# Editing a minibinder against a putative iron-sulfur cluster protein

The target was a putative iron-sulfur cluster protein from Clostridia.

Target sequence: MVKILFEKDLCLGCKTCELACAAAHSETKSLAGAIKENKISRLRIRTKGGKLKLEQCMLCTNPRCIAACPTGALSKDEESGIIKVNKMACTGCGLCEDACPFGAIELHTFPTMCDRCMHSGKPLCAMSCPTRALKVKIV

Starting binder: QIIQILKKYGYHHMRYKNKKKKKKALRLIIRHMLRIEKILQEEEISEKEMDKEVDKMFEELMKELDAQ

Modelled complex:
Amino acid sequence: MVKILFEKDLCLGCKTCELACAAAHSETKSLAGAIKENKISRLRIRTKGGKLKLEQCMLCTNPRCIAACPTGALSKDEESGIIKVNKMACTGCGLCEDACPFGAIELHTFPTMCDRCMHSGKPLCAMSCPTRALKVKIV
Amino acid sequence: QIIQILKKYGYHHMRYKNKKKKKKALRLIIRHMLRIEKILQEEEISEKEMDKEVDKMFEELMKELDAQ
């Protein structure tokens, strides 16, 4: 299971990690493509009360998003911990987005959240961070 | 282009107020963005070529920021 650790005191607030995430999920696999395709980043750096906060799926042990889903469309992959969406069962109601205390889910036809870059195995958000405020931990 | 992206997002969002620290961070950000781009495109770049591209982009960015 891949965990992402955030050290807010090291964070520059530059949002390079957001651009890297969007680029990794773009069709063209490029920074320019992420912008042109209007790709959504699956993590966000927010300022709340003057403090930087990471909004990203935490791979919760007891995910509130799953508990909130009325159709059972959301499930946790036992090996990776990634939250999966059964698109056949999802109604687009948004209850999972509201239930997540980390702001990690955005509804775009279907709920979208961090997949830990499973398709490449390279967590580009952490790799792009100039101060290593985002760190990868394999647990 | 990476420079245009940095002008809109990276530079304005940085928390550093010290110009020396900002310039160091910008150079490092450029390097990391170039590295990510090469990884995504499955392209290779030598460290010597990377150094040249980072220096070129950093100098161009500084000129554009100074012109504003």
């Amino acid at each position: 299971m891949v965990k992402i650790l955030f050290e807010k005191d090291l964070c520059l607030g530059c949002k390079t990690c957001e651009l890297a995430c969007a680029a990794a999920h773009s069709e063209t696999k490029s920074l320019a493509g992420a912008i042109k395709e209007n790709k959504i980043s699956r993590l966000r750096i927010r300022t709340k009360g003057g403090k930087l906060k990471l909004e990203q799926c935490m791979l919760c042990t007891n995910p509130r998003c799953i508990a909130a889903c009325p159709t059972g469309a959301l499930s946790k992959d036992e090996e990776s911990g990634i939250i999966k969406v059964n698109k056949m069962a999802c109604t687009g109601c948004g209850l999972c987005e509201d239930a997540c205390p980390f702001g990690a889910i955005e509804l775009h036809t279907f709920p979208t959240m961090c997949d830990r870059c499973m398709h490449s195995g390279k967590p580009l958000c952490a790799m792009s961070c100039p101060t290593r405020a985002l760190k990868v931990k394999i647990v | 282009q990476i420079i245009q992206i940095l002008k809109k997002y990276g530079y304005h969002h940085m928390r550093y107020k010290n110009k020396k620290k900002k310039k160091k961070a910008l150079r490092l950000i450029i390097r990391h963005m170039l590295r990510i781009e090469k990884i995504l495109q499955e392209e290779e770049i030598s460290e010597k070529e990377m150094d040249k591209e980072v220096d070129k982009m950093f100098e161009e960015l500084m000129k554009e920021l100074d012109a504003q």

All structures and outcomes below were predicted by a model, and none was tested experimentally.

## 1. Positions 13 and 40

Changing the binder from H to Q at position 13 and L to Y at position 40 was expected to reduce affinity. Binder H13 had rested on target K15, while L40, in the second helix, lay against target A23, A24, K29 and L124. The variant could not be placed reliably, perhaps because tyrosine was too bulky for that largely nonpolar patch.

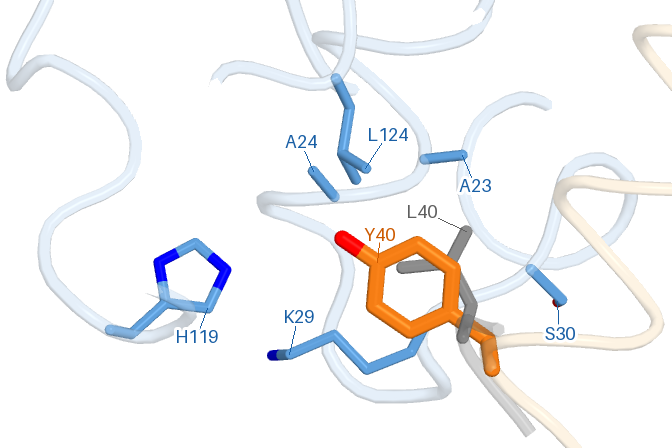
L to Y at position 40, with the old side chain gray, the new one orange, and target residues including A23, A24, K29 and L124 blue. Throughout, dashed lines are the polar contacts of just the one model drawn; the text follows the consensus of the predictions, so the two can differ.

## 2. Positions 25 and 40

Pairing A to F at position 25 with L to Y at position 40 also lowered expected affinity. Binder A25, in the second helix, had only grazed target L12. Again no dependable binding arrangement emerged, casting suspicion on the shared tyrosine.

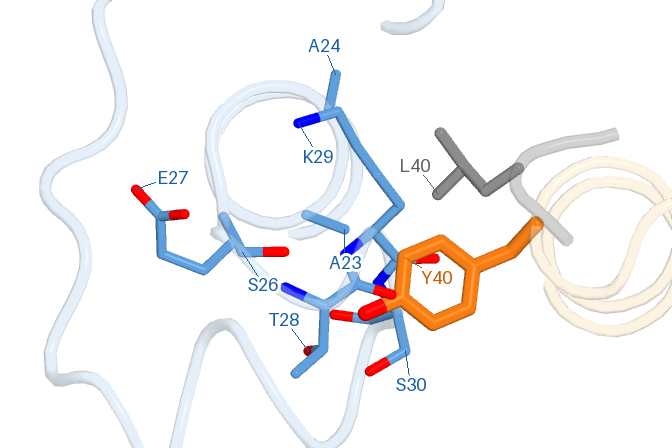
L to Y at position 40, overlaid on the earlier pose, near target A23, A24 and K29.

## 3. Positions 40 and 41

L to W at position 40 with Q to Y at position 41 was expected to reduce affinity sharply, so the starting binder remained the incumbent. Its Q41 had hydrogen-bonded to the backbone of target T28 and K29. Adjacent aromatic rings may have crowded this loop, but the variant's placement was too uncertain to tell.

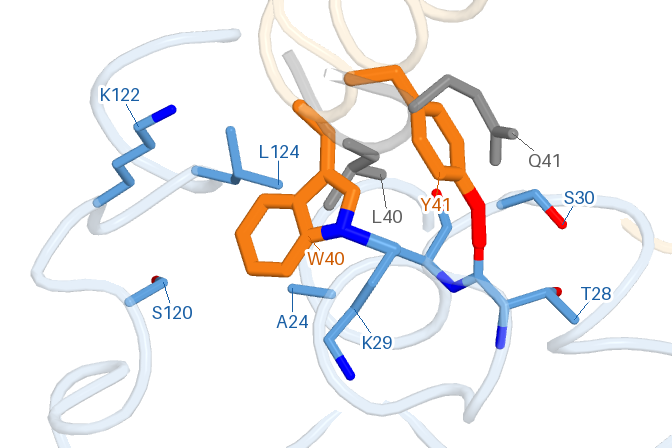
L to W at position 40 and Q to Y at position 41, beside target T28, K29 and L124.

## 4. Positions 16 and 37

Y to L at position 16 and E to D at position 37 were expected to enhance affinity, and both were carried forward. In the binder's loop, L16 kept tyrosine's contact with target L12. In the second helix, the shorter D37 still touched target S30 and L31 and hydrogen-bonded to the L31 backbone. Binder I29 gained contact with target L12, but packing was lost elsewhere, leaving no clear explanation.

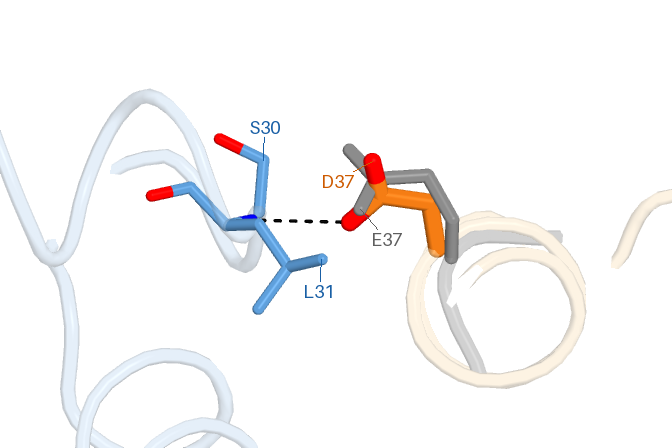
E to D at position 37, beside target S30 and L31.

## 5. Positions 15 and 37

With R to D at position 15 and D to Q at position 37, expected affinity fell below the new incumbent's. Binder loop residue R15 had lain against target L12 and L52, sharing a backbone hydrogen bond with L12. D15 held no lasting contact, plausibly for lack of arginine's long hydrocarbon stem. Binder Q37 touched target L31 without the hydrogen bond.

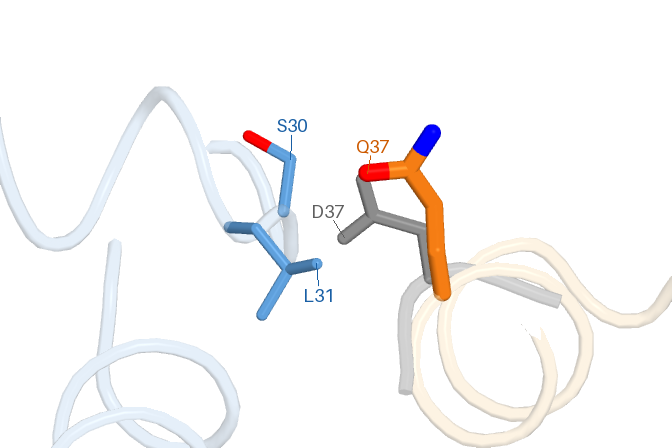
D to Q at position 37, beside target S30 and L31.

## 6. Positions 37 and 41

D to A at position 37 plus Q to F at position 41 was expected to reduce affinity greatly. No reliable complex emerged. Neither new side chain could hydrogen-bond, so the binder probably lost its polar hold on the target backbone at T28, K29 and L31.

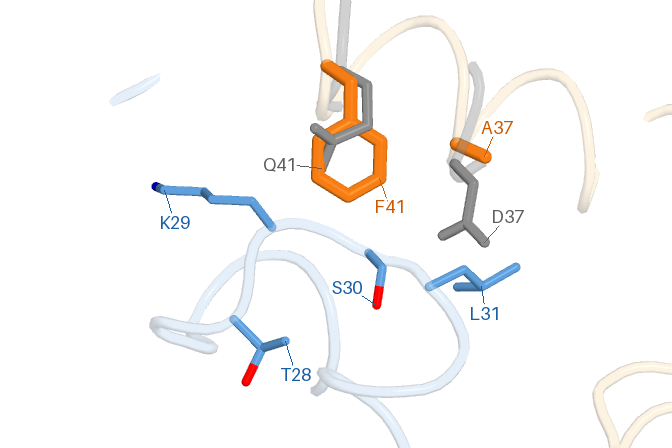
D to A at position 37 and Q to F at position 41, along target T28 through L31.

## 7. Positions 32 and 37

H to E at position 32 and D to E at position 37 left expected affinity about the same, and the incumbent stayed. In the second helix, binder E32 met target S128 and P130 as histidine had, while E37 kept the bond to target L31. Either acid appeared workable at position 37.

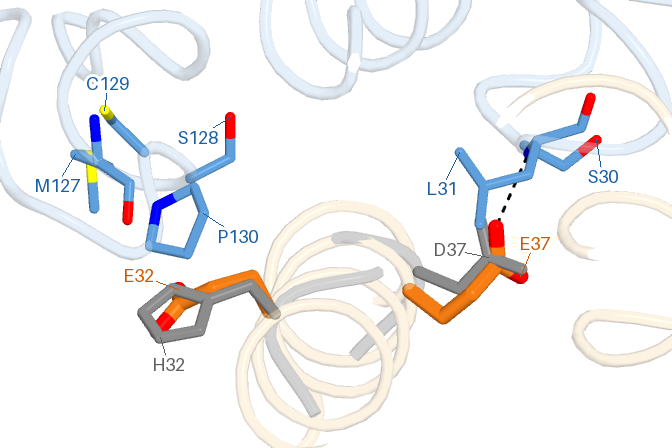
H to E at position 32 and D to E at position 37, with target L31, S128 and P130.

## 8. Positions 40 and 41

The variant with L to A at position 40 and Q to Y at position 41 was expected to reduce affinity. Binder Y41 preserved the bonds to the target's T28 and K29 backbone, but A40 scarcely reached target K29 and L124. Lost leucine packing seemed the likelier cause.

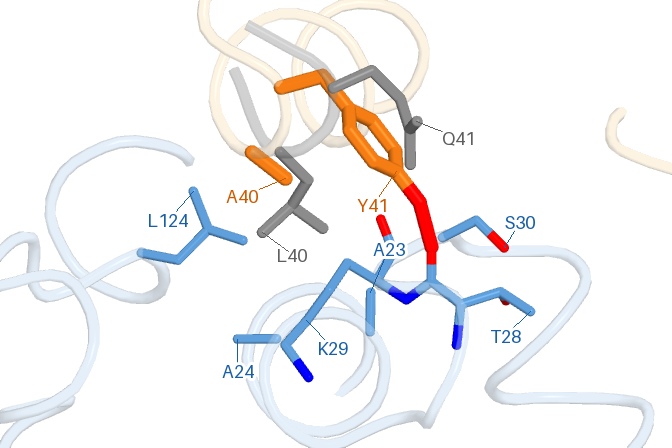
L to A at position 40 and Q to Y at position 41, near target A23, T28, K29 and L124.

## 9. Positions 29 and 40

I to F at position 29 and L to R at position 40 brought a steep drop in expected affinity. Binder I29, in the second helix, had nestled against target L12, C14 and P130. The variant had no trustworthy placement; a rigid ring there or a charge at position 40 could have been responsible.

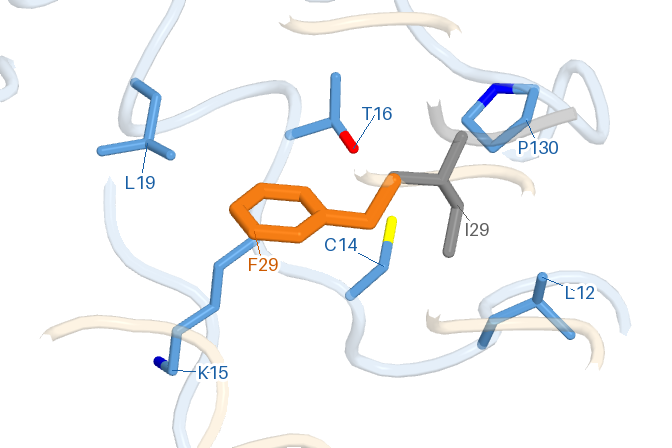
I to F at position 29, among target L12, C14 and P130.

## 10. Positions 13 and 25

H to N at position 13 with A to Y at position 25 was expected to enhance affinity, giving a new incumbent. Both old residues had only skimmed the target. Binder N13, ending the first helix, now touched target C14 and hydrogen-bonded to its backbone, while binder Y25 reached target L12 and T131. Either the amide's bond or the ring's broader surface could have helped.

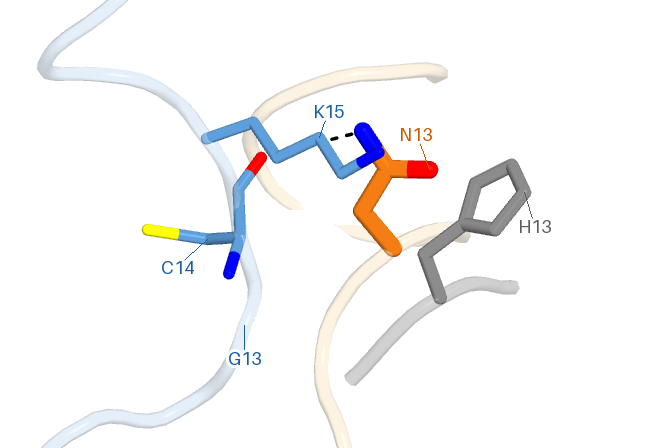
H to N at position 13, beside target G13, C14 and K15.

## 11. Positions 15 and 25

Editing R to K at position 15 and Y to N at position 25 reduced expected affinity. Binder K15 made no persistent contact, suggesting that positive charge alone could not replace arginine. The smaller N25 kept target L12 but lost T131, and binder N13 let go of target C14.

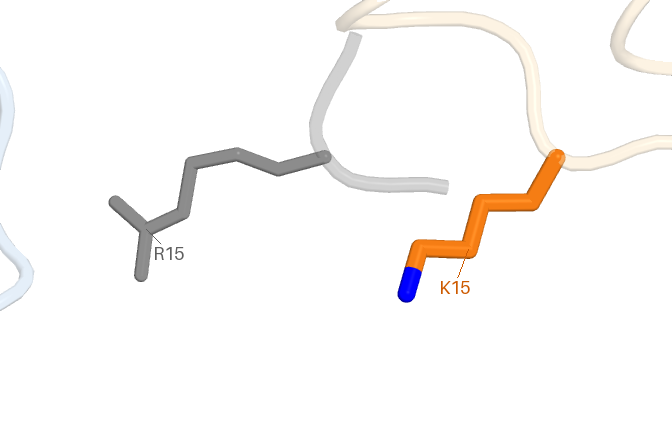
R to K at position 15, with the old binder overlaid on the new pose and no target residue near enough to draw.

## 12. Positions 15 and 40

R to V at position 15 and L to Y at position 40 were expected to reduce affinity severely. Binder V15 retained target L12 and L52 but lacked the bond that the incumbent's arginine made to the target's G50 backbone. Binder Y40 traded target A23 for S120, perhaps sitting differently because of its bulk. Binder N13 again lost target C14.

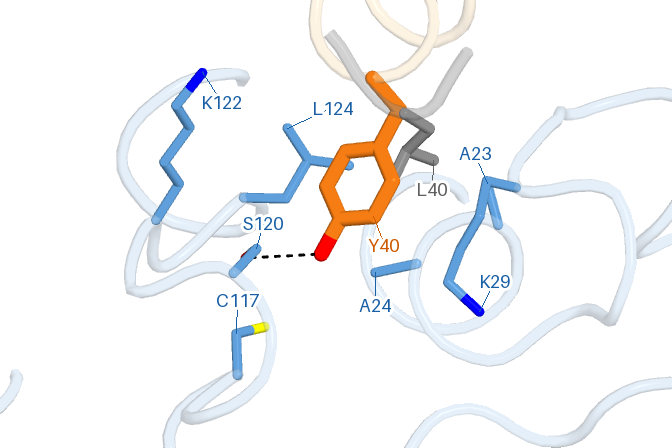
L to Y at position 40, among target A23, A24, K29, S120 and L124.

## 13. Positions 6 and 10

Together, L to F at position 6 and G to I at position 10 enhanced expected affinity, and this variant became the incumbent. In the binder's first helix, I10 packed against target C14 and T16, where glycine had made no stable contact. Binder F6 merely brushed target L31, as leucine had brushed L19, so isoleucine seemed the likelier contributor, though it was never tried alone. Binder Y9 also gained a hydrogen bond to target E18, while N13 lost its bond to target C14.

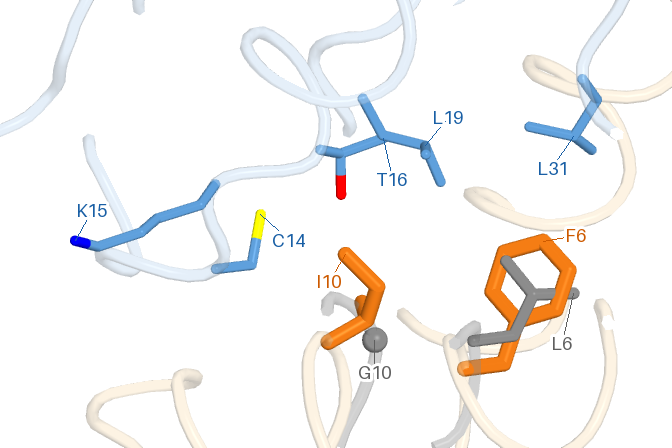
L to F at position 6 and G to I at position 10, with target C14, T16, L19 and L31.

## 14. Positions 5 and 14

After I to W at position 5 and M to Y at position 14, expected affinity fell sharply. In the first helix, binder W5 kept target L19 but lost I35. In the loop, binder Y14 exchanged methionine's packing against target L12 and C14 for a bond to the G50 backbone. That bond apparently could not repay the lost contacts.

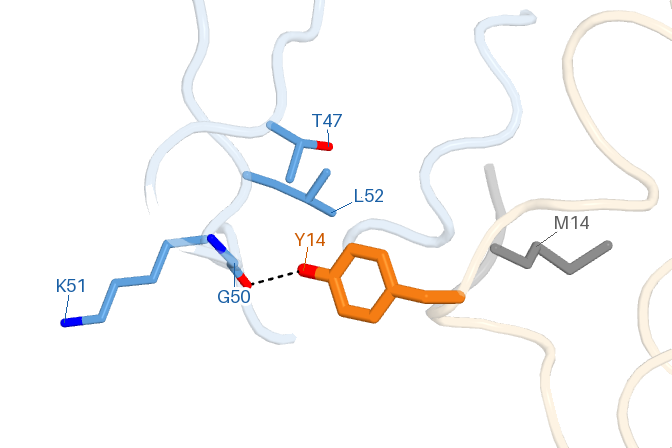
M to Y at position 14, with the old binder overlaid on the new pose, near target G50 and L52.

## 15. Positions 32 and 33

H to E at position 32 combined with M to Q at position 33 was expected to reduce affinity. Binder E32 lost the incumbent histidine's bonds to the backbone of target M127 and S128. Binder M33 had covered target T16, L19, A20 and L31, whereas Q33 touched and hydrogen-bonded to T16 alone. Since E32 had been tolerated in variant 7, a polar amide on this greasy surface was the stronger suspect.

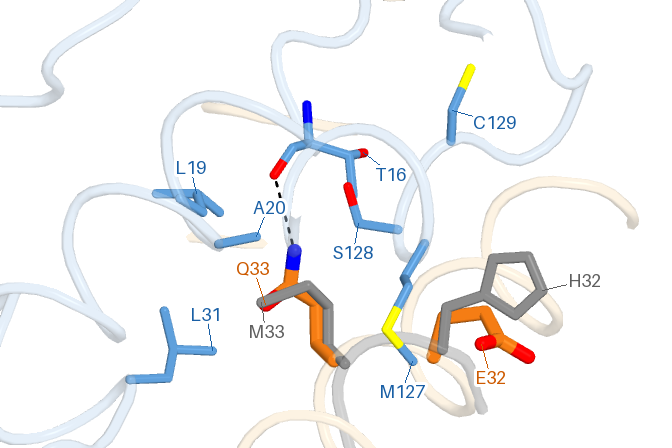
H to E at position 32 and M to Q at position 33, with target T16, L19, M127 and S128.

## 16. Positions 5 and 15

I to Q at position 5 and R to A at position 15 weakened predicted binding. Binder Q5 kept target I35 but lost L19. Binder A15 preserved the backbone bond to target L12, which needed no side chain, but gave up the packing on L12 and L52 and the bond to G50.

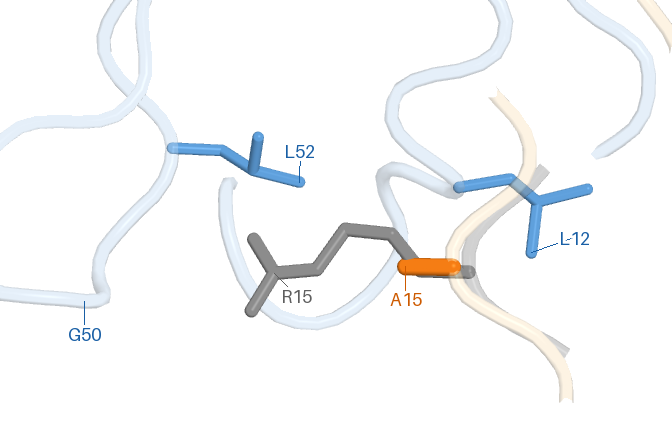
R to A at position 15, beside target L12, G50 and L52.

## 17. Positions 10 and 40

I to D at position 10 with L to I at position 40 was expected to reduce affinity greatly. Binder D10 lost target C14 and T16, I40 lost target A24, and the whole binder shifted. Replacing a hydrophobic contact with a charge may have unseated it, although isoleucine's different branching could also have mattered.

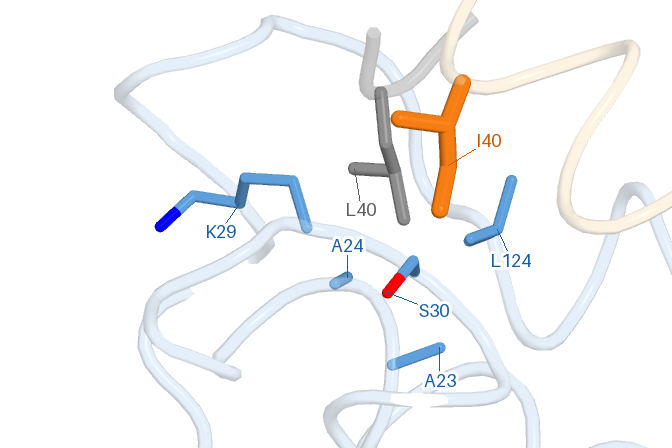
L to I at position 40, among target A23, A24, K29 and L124.

## What the predictions favored

Variant 13 was the best overall, with a confidently modelled interface and far higher expected affinity than the start. It carried L to F at position 6, G to I at 10, H to N at 13, Y to L at 16, A to Y at 25 and E to D at 37.

Final binder: QIIQIFKKYIYHNMRLKNKKKKKKYLRLIIRHMLRIDKILQEEEISEKEMDKEVDKMFEELMKELDAQ

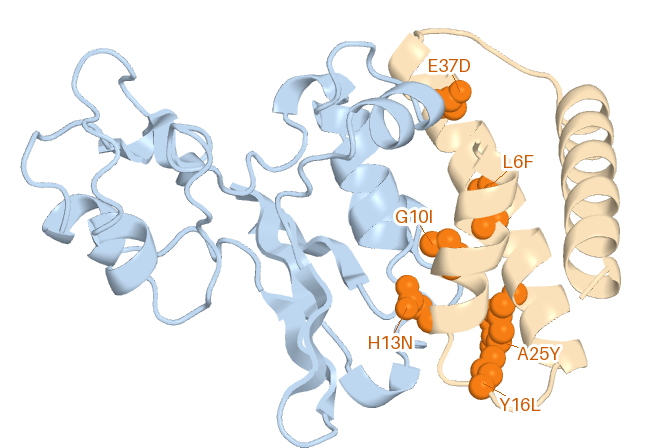
The final complex, with the target pale blue, the binder pale orange and side chains differing from the start as orange spheres.

Because edits came in pairs, preferences at single positions remained inferences. The predictions favored nonpolar, nonaromatic binder side chains at the main packing sites: I5 on target L19 and I35, I10, M14 and I29 around target C14, and M33 across target T16, L19, A20 and L31. Binder L40 appeared well matched to target A23, A24, K29 and L124, since every variant replacing it fared worse.

Around these sites, the predictions favored arginine at binder position 15 to span target L12, G50 and L52, a small amide at 13, tyrosine at 25, and an acid at 37 with glutamine at 41 to hydrogen-bond to the target backbone. They argued against shortening R15, removing those backbone bonds, or putting charged, polar or bulky aromatic side chains at the main packing sites.